A nanobody against a CoA-binding domain

The target is a CoA-binding domain-containing protein, possibly a single domain of it, and the binder is a 118-residue nanobody. All structures and outcomes here come from computational prediction, and none from experiment.

Target: MQDLINEFISQKRFAIVGATDDPQKYGNEIFKNLRSRGYEVYPVNPRLKELEGSKCYPTLSDIPVKVDVVDIVVPPTVAEEVVKEAKRLGLECIWLQPGAESEAIVSFCQENGMKVVYNVCVMMN

Starting design: QVQLVESGGGLVQAGGSLRLSCAASGSISSIAIMGWYRQAPGKERELVAAIISATGSTYYADSVKGRFTISRDNAKNTVYLQMNSLKPEDTAVYYCAAALGEDFTLYWGQGTQVTVSS

The two are predicted to dock like this:
């Protein structure tokens, strides 16, 4: 796991699925943390057009560049659809924040040749 | 539906120690991460230390590494922040925070004041 973590944090472009302007949500803290560390951050949230000066995208497919890491901060039922979309887009690096994972999602990633980090907080690395 | 209650703050001389406690109650089985933030007057809130419920893995901000230790007592649903070698720069209100896995809501305690005098 640590080798994958090191690989992912060395990348540049992060999509944050579940980024939000709600200060009571973990997705807000993650967005601010990654942006402050100099990553190119692409927030994904179907309810927002903009997040703190950055364009916010309704879906992963609306992002106009190929992101390096998909960081997922949504419940497993939503995360399952996100990883299916990531596969369709050829996005191979999946980071499931603590609580976003399920056995089904991890198995899906592994069975489809997608690298998956789970039970690890991006802000703690 | 999670309540967090901090205790253990106070006034201490530089070089001293304090131990903060945060007791969690309510719907605690869904807590994925617990941690400590601090906010000094005129500054942004910063994450100081965190612990992941599932793995026990810990994080520390660079400014506190080697001086602060976060730990959890699973039986009491309580996290602790042992703060050693305190500096005046550690003066802040310290907030316990918990992130739920089910909806990613952050719950905050009321905060406890830590004041480090020279």
């Amino acid at each position: 796991m640590q080798d994958l973590i090191n690989e992912f944090i060395s990348q540049k472009r992060f999509a944050i699925v579940g980024a939000t302007d709600d200060p009571q949500k973990y997705g807000n803290e993650i967005f601010k943390n990654l942006r402050s560390r100099g990553y190119e951050v692409y927030p994904v949230n179907p309810r927002l057009k903009e997040l703190e000066g950055s364009k916010c995208y309704p879906t992963l497919s609306d992002i106009p560049v190929k992101v390096d890491v998909v960081d997922i901060v949504v419940p497993p039922t939503v995360a399952e659809e996100v990883v299916k979309e990531a596969k369709r887009l050829g996005l191979e690096c999946i980071w499931l924040q603590p609580g976003a994972e399920s056995e089904a999602i991890v198995s899906f990633c592994q069975e489809n040749g997608m690298k998956v980090v789970y039970n690890v907080c991006v802000m703690m690395n | 539906q999670v309540q967090l209650v901090e205790s253990g703050g106070g006034l201490v001389q530089a070089g001293g120690s304090l131990r903060l406690s945060c007791a969690a109650s309510g719907s605690i089985s869904s807590i994925a991460i617990m941690g400590w933030y601090r906010q000094a007057p005129g500054k942004e809130r910063e994450l100081v230390a965190a612990i992941i419920s599932a793995t026990g893995s810990t994080y520390y901000a660079d400014s506190v590494k080697g001086r602060f230790t976060i730990s959890r007592d699973n039986a009491k649903n309580t996290v602790y922040l042992q703060m050693n070698s305190l500096k005046p720069e550690d003066t802040a209100v310290y907030y316990c925070a918990a992130a739920l896995g089910e909806d990613f809501t952050l719950y905050w305690g009321q905060g406890t004041q830590v004041t480090v005098s020279s």

Residues are numbered sequentially along each chain, without an antibody numbering scheme. The binder's CDR3 lies along the target's Q24–Y26 stretch, where D103, F104 and L106 make backbone hydrogen bonds. The ring of F104 rests among target Y26, V73, V74, P75, G99 and A100. In CDR1, A32 and I33 cover target P98, while A50, I52 and Y59 of CDR2 gather around target M124. Framework Y37 and R45 make a hydrogen bond and a salt bridge, respectively, to target E29.

Step 1. The variant carrying Y59F, G101W and F104Y is predicted to associate with the target less readily than the starting design. It has no reliable modelled pose. The mutations remove a hydroxyl near target M124, add a large ring near target P98 and G99, and put a hydroxyl into the largely nonpolar site around binder 104. Crowding is plausible, but the three effects cannot be separated.

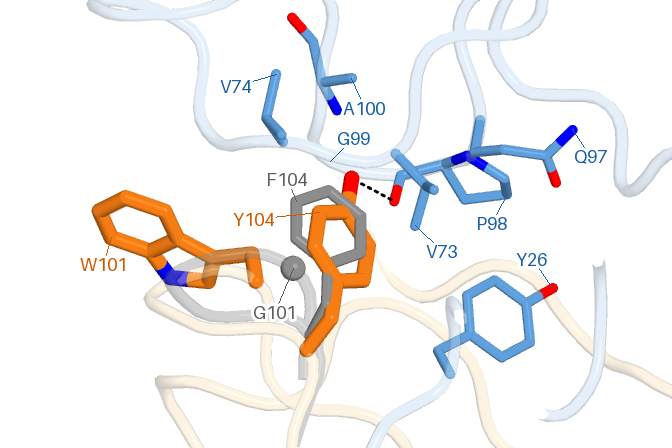
Binder F104Y and G101W near target Y26, V73, V74, P98 and G99, with old side chains gray, new ones orange and target residues blue. These views use one predicted model apiece and draw its polar contacts as dashes; the description keeps to bonds found in a majority of the models.

Step 2. Consider S57L, D103S and F104L, which are predicted to leave binding about the same. Binder L104 keeps the backbone bond to target Y26 and much of the packing, though not that with P75 and A100. S103 retains the backbone bond to target K25, and L57 only grazes the target. An aromatic ring thus seems dispensable at 104. The starting design is kept.

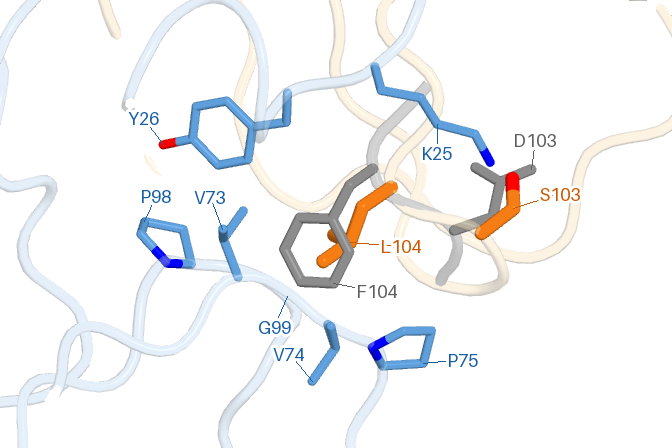
Binder F104L and D103S beside target K25, Y26, V73, V74 and G99.

Step 3. The complex with the A32G, Y59F, D103F and F104Y variant is predicted to be far weaker than the starting one, and its geometry is uncertain. Binder G32 lacks the methyl group that lay on target P98, and F103 replaces an acid beside target K25. Y59F and F104Y recur from step 1, which casts suspicion on them without isolating either.

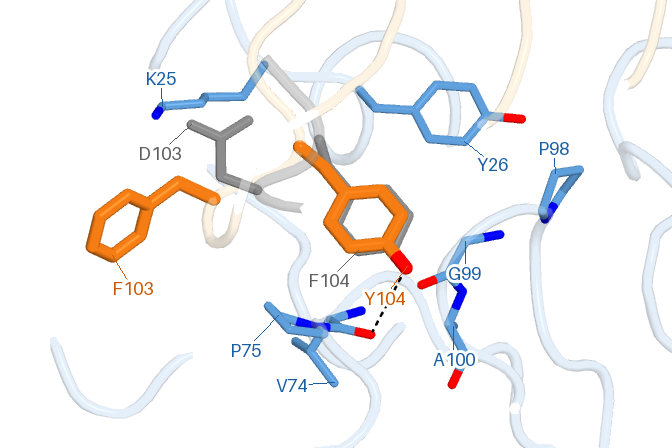
Binder F104Y and D103F near target K25, Y26, V74 and P75.

Step 4. With T55L, S57L and T58V, the nanobody is predicted to associate far less readily than the starting design. These small polar CDR2 residues had only brushed target N119 and M124, and their replacements yield no dependable pose. Nonpolar groups at this rim may find little to bury against, although L57 was tolerated in step 2.

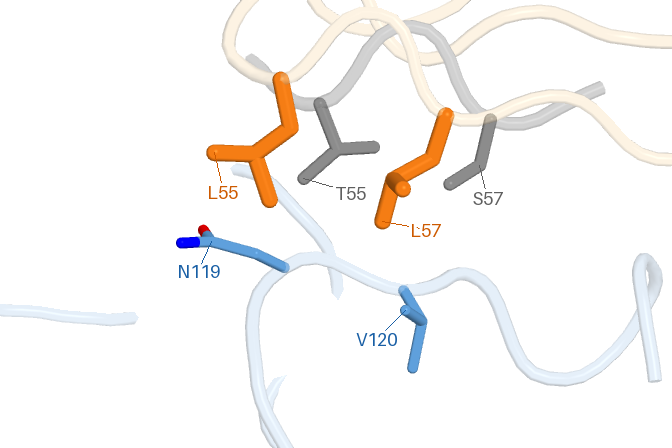
Binder T55L and S57L near target N119 and V120.

Step 5. Consider F104M, which is predicted to improve binding. Methionine keeps the backbone bond to target Y26 and packs against the same target residues as phenylalanine. Elsewhere, binder T55 settles on target N119 and W108 on target E29, while T105 loses its bond to target K25. The gain belongs to this one mutation, perhaps because a flexible chain fits the site more easily than a rigid ring. This becomes the best design so far.

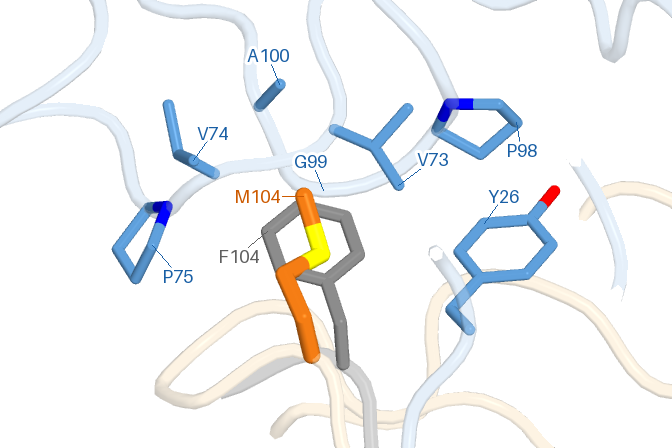
Binder F104M among target Y26, V73, V74, P75, G99 and A100.

Step 6. The complex with the I52V, L100E and E102P variant is predicted to be far weaker than that of the best design so far. No trustworthy pose emerges. Binder I52 had packed on target P98 and M124, whereas L100 and E102 had little or no contact. A changed CDR3 shape is possible, but the contacts do not settle the cause.

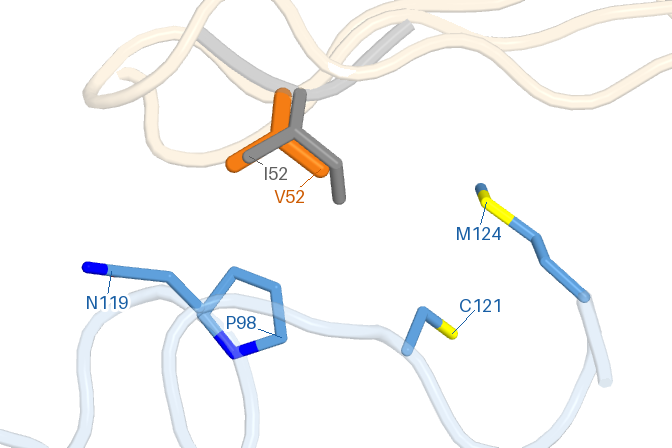
Binder I52V near target P98, N119, C121 and M124.

Step 7. The variant with I52V, A54S and A99V is predicted to associate more readily than the best design so far. Binder S54 turns a glancing contact with target N119 into a hydrogen bond, and V99 offers a larger nonpolar surface to target Y26. Together these may outweigh the looser packing of V52 and the loss of binder Y37 and W108 contacts with target E29. All three mutations are carried forward.

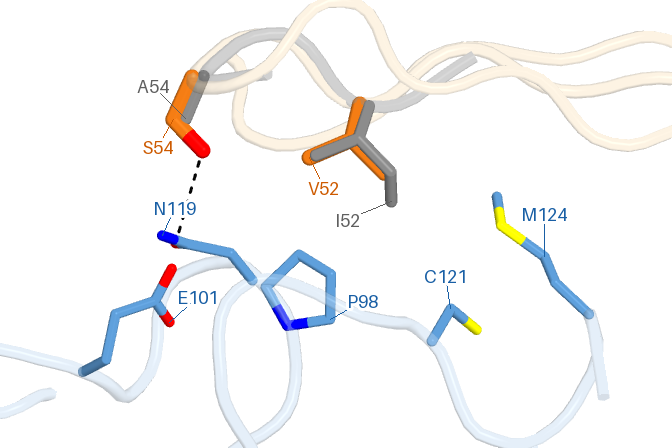
Binder I52V and A54S near target P98, N119 and M124.

Step 8. Consider A50L, S54Y, G101L and L106M, which are predicted to worsen binding greatly. The variant cannot be placed with confidence. Three small binder residues, facing target M124, N119 and G99, grow at once, and the serine that bonded to N119 is gone. Overfilling is a reasonable guess, and the effect of M106 beside target E29 is unknown.

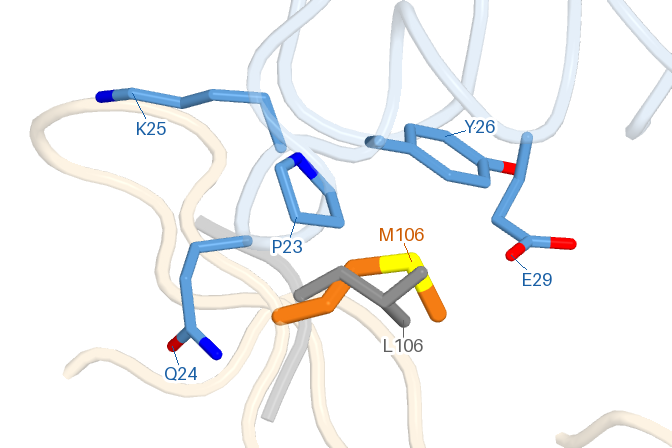
Binder L106M near target Q24, K25, Y26 and E29.

Step 9. The complex with the G101L variant is predicted to be far weaker than that of the best design so far. Glycine had only skimmed target P75 and G99, and leucine now packs on G99, so added contact need not help. A bulky side chain may strain CDR3 here, which would also fit steps 1 and 8.

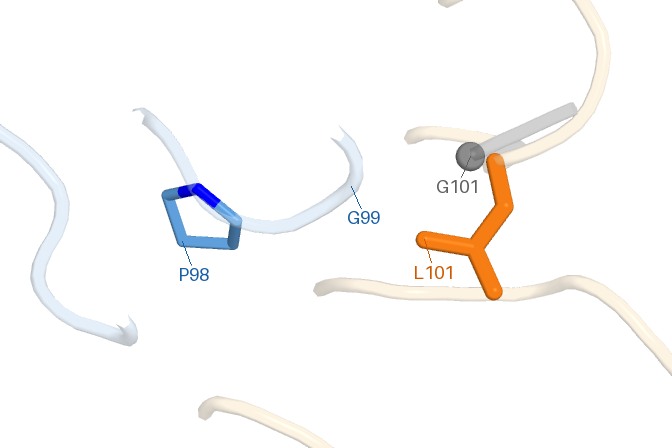
Binder G101L beside target P98 and G99.

Step 10. The A32M variant is predicted to associate less readily than the best design so far. Methionine lies on target P98 as alanine did, but binder T55 loses its packing on target N119. The longer chain may nudge neighbouring CDR2 away from the surface.

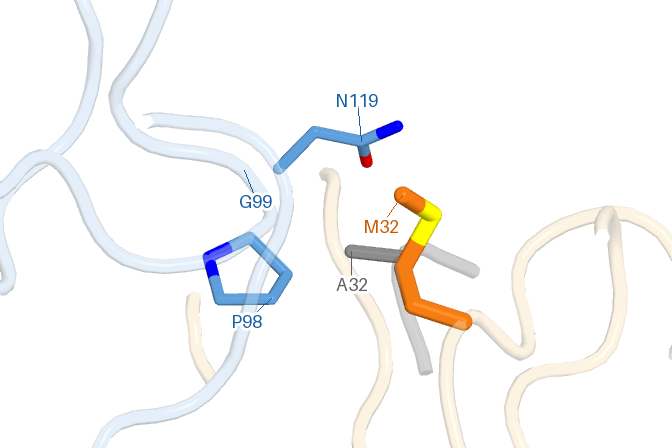
Binder A32M near target P98, G99 and N119.

Step 11. Consider I33F, which is predicted to worsen binding. The ring keeps contact with target P98 and reaches Y26 but gives up C121, while binder T105 regains its bond to target K25. Branched isoleucine probably matches the space between P98 and C121 better than a flat ring.

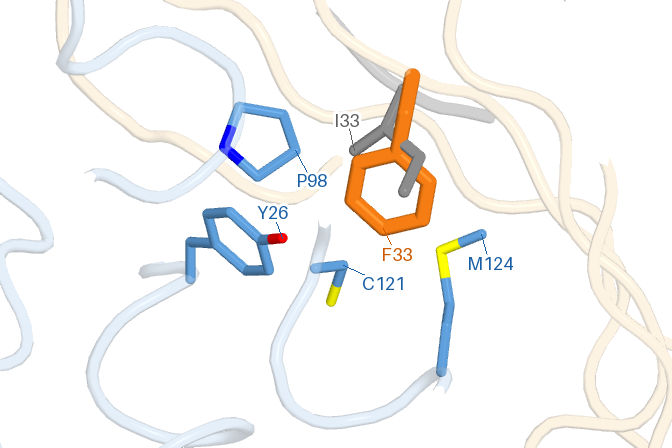
Binder I33F among target Y26, P98, C121 and M124.

Step 12. The complex with the I33Y, V52K, S54A and T105Y variant is predicted to be far weaker than that of the best design so far, with no settled pose. Binder 33 again carries a ring, K52 brings a charge near target M124, A54 cannot hydrogen-bond to target N119, and Y105 adds bulk near target Q24 and K25. Any of these could contribute.

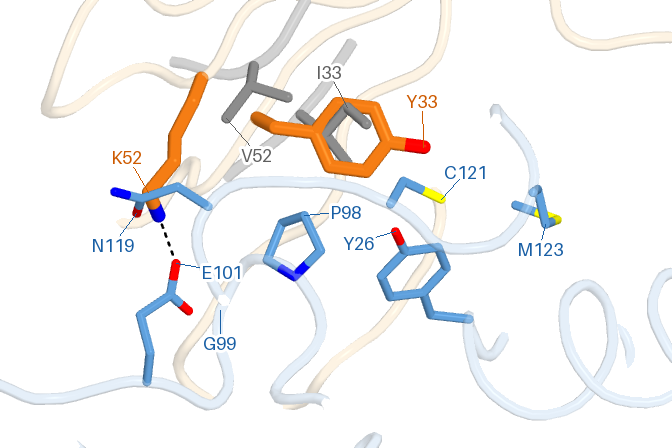
Binder I33Y and V52K near target Y26, P98, N119 and C121.

Step 13. With A32D, E102Q, D103P and M104F, the nanobody is predicted to associate far less readily than the best design so far. CDR3 holds its backbone bonds, and Q102 adds a hydrogen bond to the backbone of target G99. However, binder I33 leaves target P98, and S54 and T55 leave target N119. An acid pressed against nonpolar P98 is a plausible cause, and the gain of step 5 is also undone.

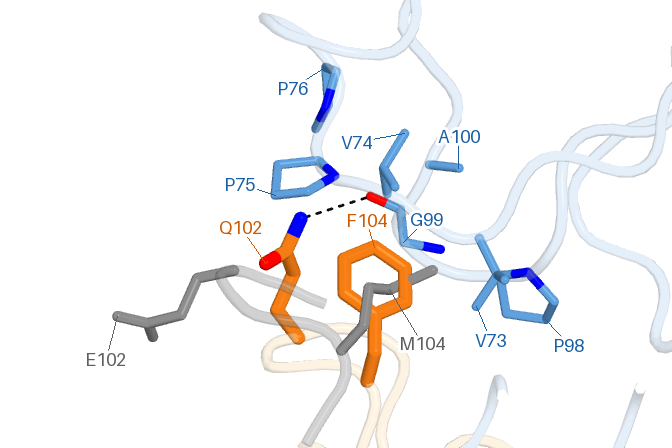
Binder M104F and E102Q near target V73, V74, P75 and G99.

Step 14. Consider T55G, S57R, E102P and L106I, which are predicted to improve binding. Binder G55 gives up target N119, but the long R57 side chain packs on target V120 and hydrogen-bonds to Q2. I106 keeps the backbone bond to target Q24 and shifts its packing from E29 to Q24, K25 and Y26. Binder T105 gains contacts with that same stretch, and P102 may stiffen CDR3. The credit cannot be divided, and all four are carried forward.

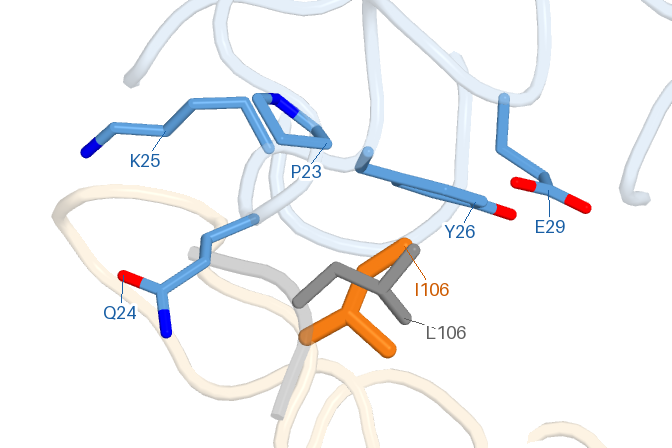
Binder L106I beside target Q24, K25, Y26 and E29.

Step 15. The complex with the V52L, S54A, V99A and I106L variant is predicted to be far weaker than that of the best design so far. Binder L52 trades target P98 and N119 for M124, A54 loses the bond to N119, and A99 scarcely reaches target Y26. L106 and Y37 regain target E29, but D103 loses its bond to target K25. The pattern suggests that the positions changed in step 7 matter as a group.

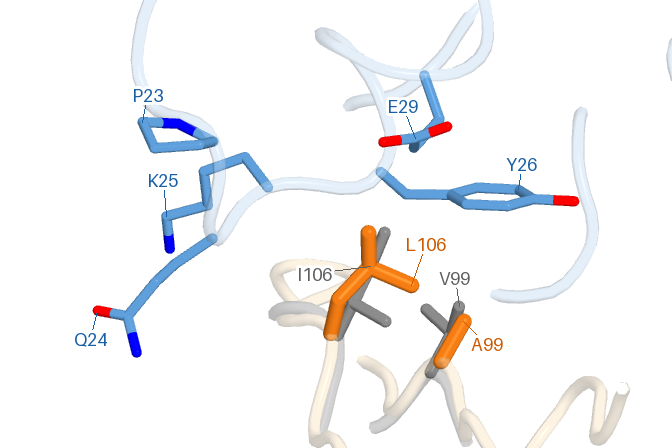
Binder I106L and V99A near target Q24, K25, Y26 and E29.

Step 16. The variant with G101S, P102D and I106L is predicted to associate about as readily as the best design so far. Binder S101 packs on target G99, and D102, like proline, only brushes target P75. L106 returns to target E29, while T105 loses target Q24 and K25. Gains and losses appear to cancel, and the step 14 design is kept.

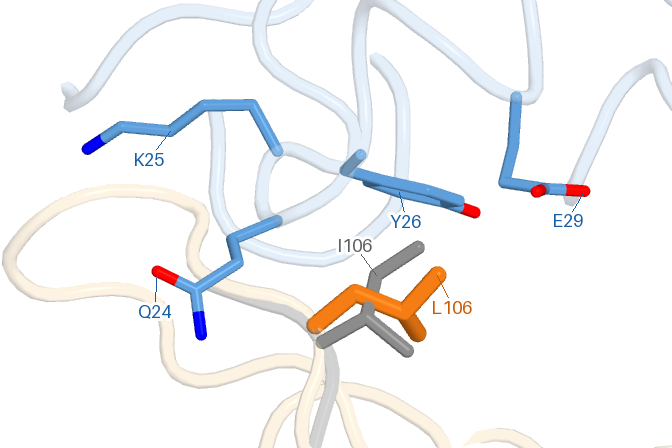
Binder I106L beside target Q24, K25, Y26 and E29.

Step 17. Consider I33D, S54N, Y59L and I106Q, which are predicted to worsen binding greatly. No reliable pose is found. Binder D33 puts a charge where isoleucine covered target P98, C121 and M124, and Q106 makes another packing residue polar. Burying such groups is probably costly, though the changes facing target N119 and M124 at binder 54 and 59 may also count.

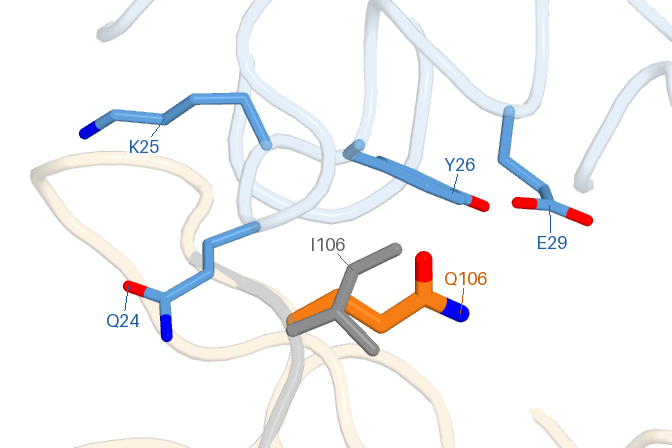
Binder I106Q near target Q24, K25, Y26 and E29.

Step 18. The complex with the I28T, L100E, G101S and I106L variant is predicted to be tighter than that of the best design so far. Binder S101 packs on target G99 and hydrogen-bonds to its backbone. L106 and Y37 pack on target E29, and L47 and Y59 reach target M123 and N125. T28 and E100 make no lasting contact, so any benefit from them is presumably indirect. S101 and L106 brought no net gain in step 16, and the mutations of step 6 are all now present, so context evidently matters. All four changes are kept.

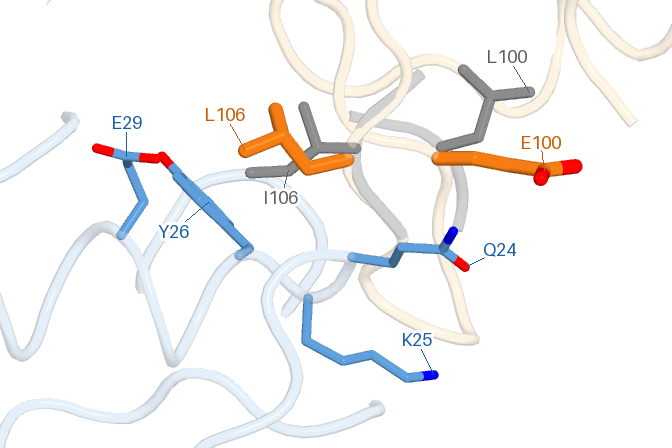
Binder I106L and L100E, with target Q24, K25, Y26 and E29.

The step 18 design is the best overall. It has a confidently modelled interface and is predicted to bind far better than the starting design.

Final design: QVQLVESGGGLVQAGGSLRLSCAASGSTSSIAIMGWYRQAPGKERELVAAIVSSGGRTYYADSVKGRFTISRDNAKNTVYLQMNSLKPEDTAVYYCAAVESPDMTLYWGQGTQVTVSS

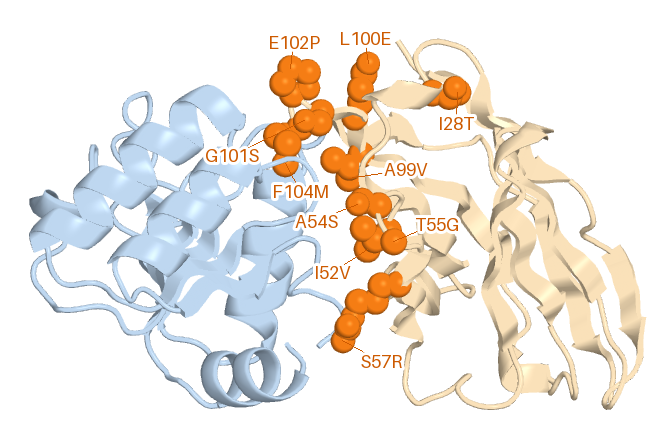
The whole final complex, with the target pale blue, the binder pale orange and side chains that differ from the start as orange spheres.

The predictions favor a binder whose CDR3 makes backbone hydrogen bonds to target Q24–Y26 through positions 103, 104 and 106. They prefer methionine to phenylalanine at 104, against target Y26, V73, V74 and G99, with leucine or isoleucine at 106 and a small serine at 101. Around target P98 and C121, they favor alanine at binder 32 and isoleucine at 33. Binder L47, A50 and Y59 cover target M124, and valine at 52 and 99, serine at 54 and arginine at 57 are supported only in combination. The predictions most clearly disfavor added bulk at 32, 33 and 101. Less certainly, they disfavor tyrosine at 104 and charges against the nonpolar patch around target P98.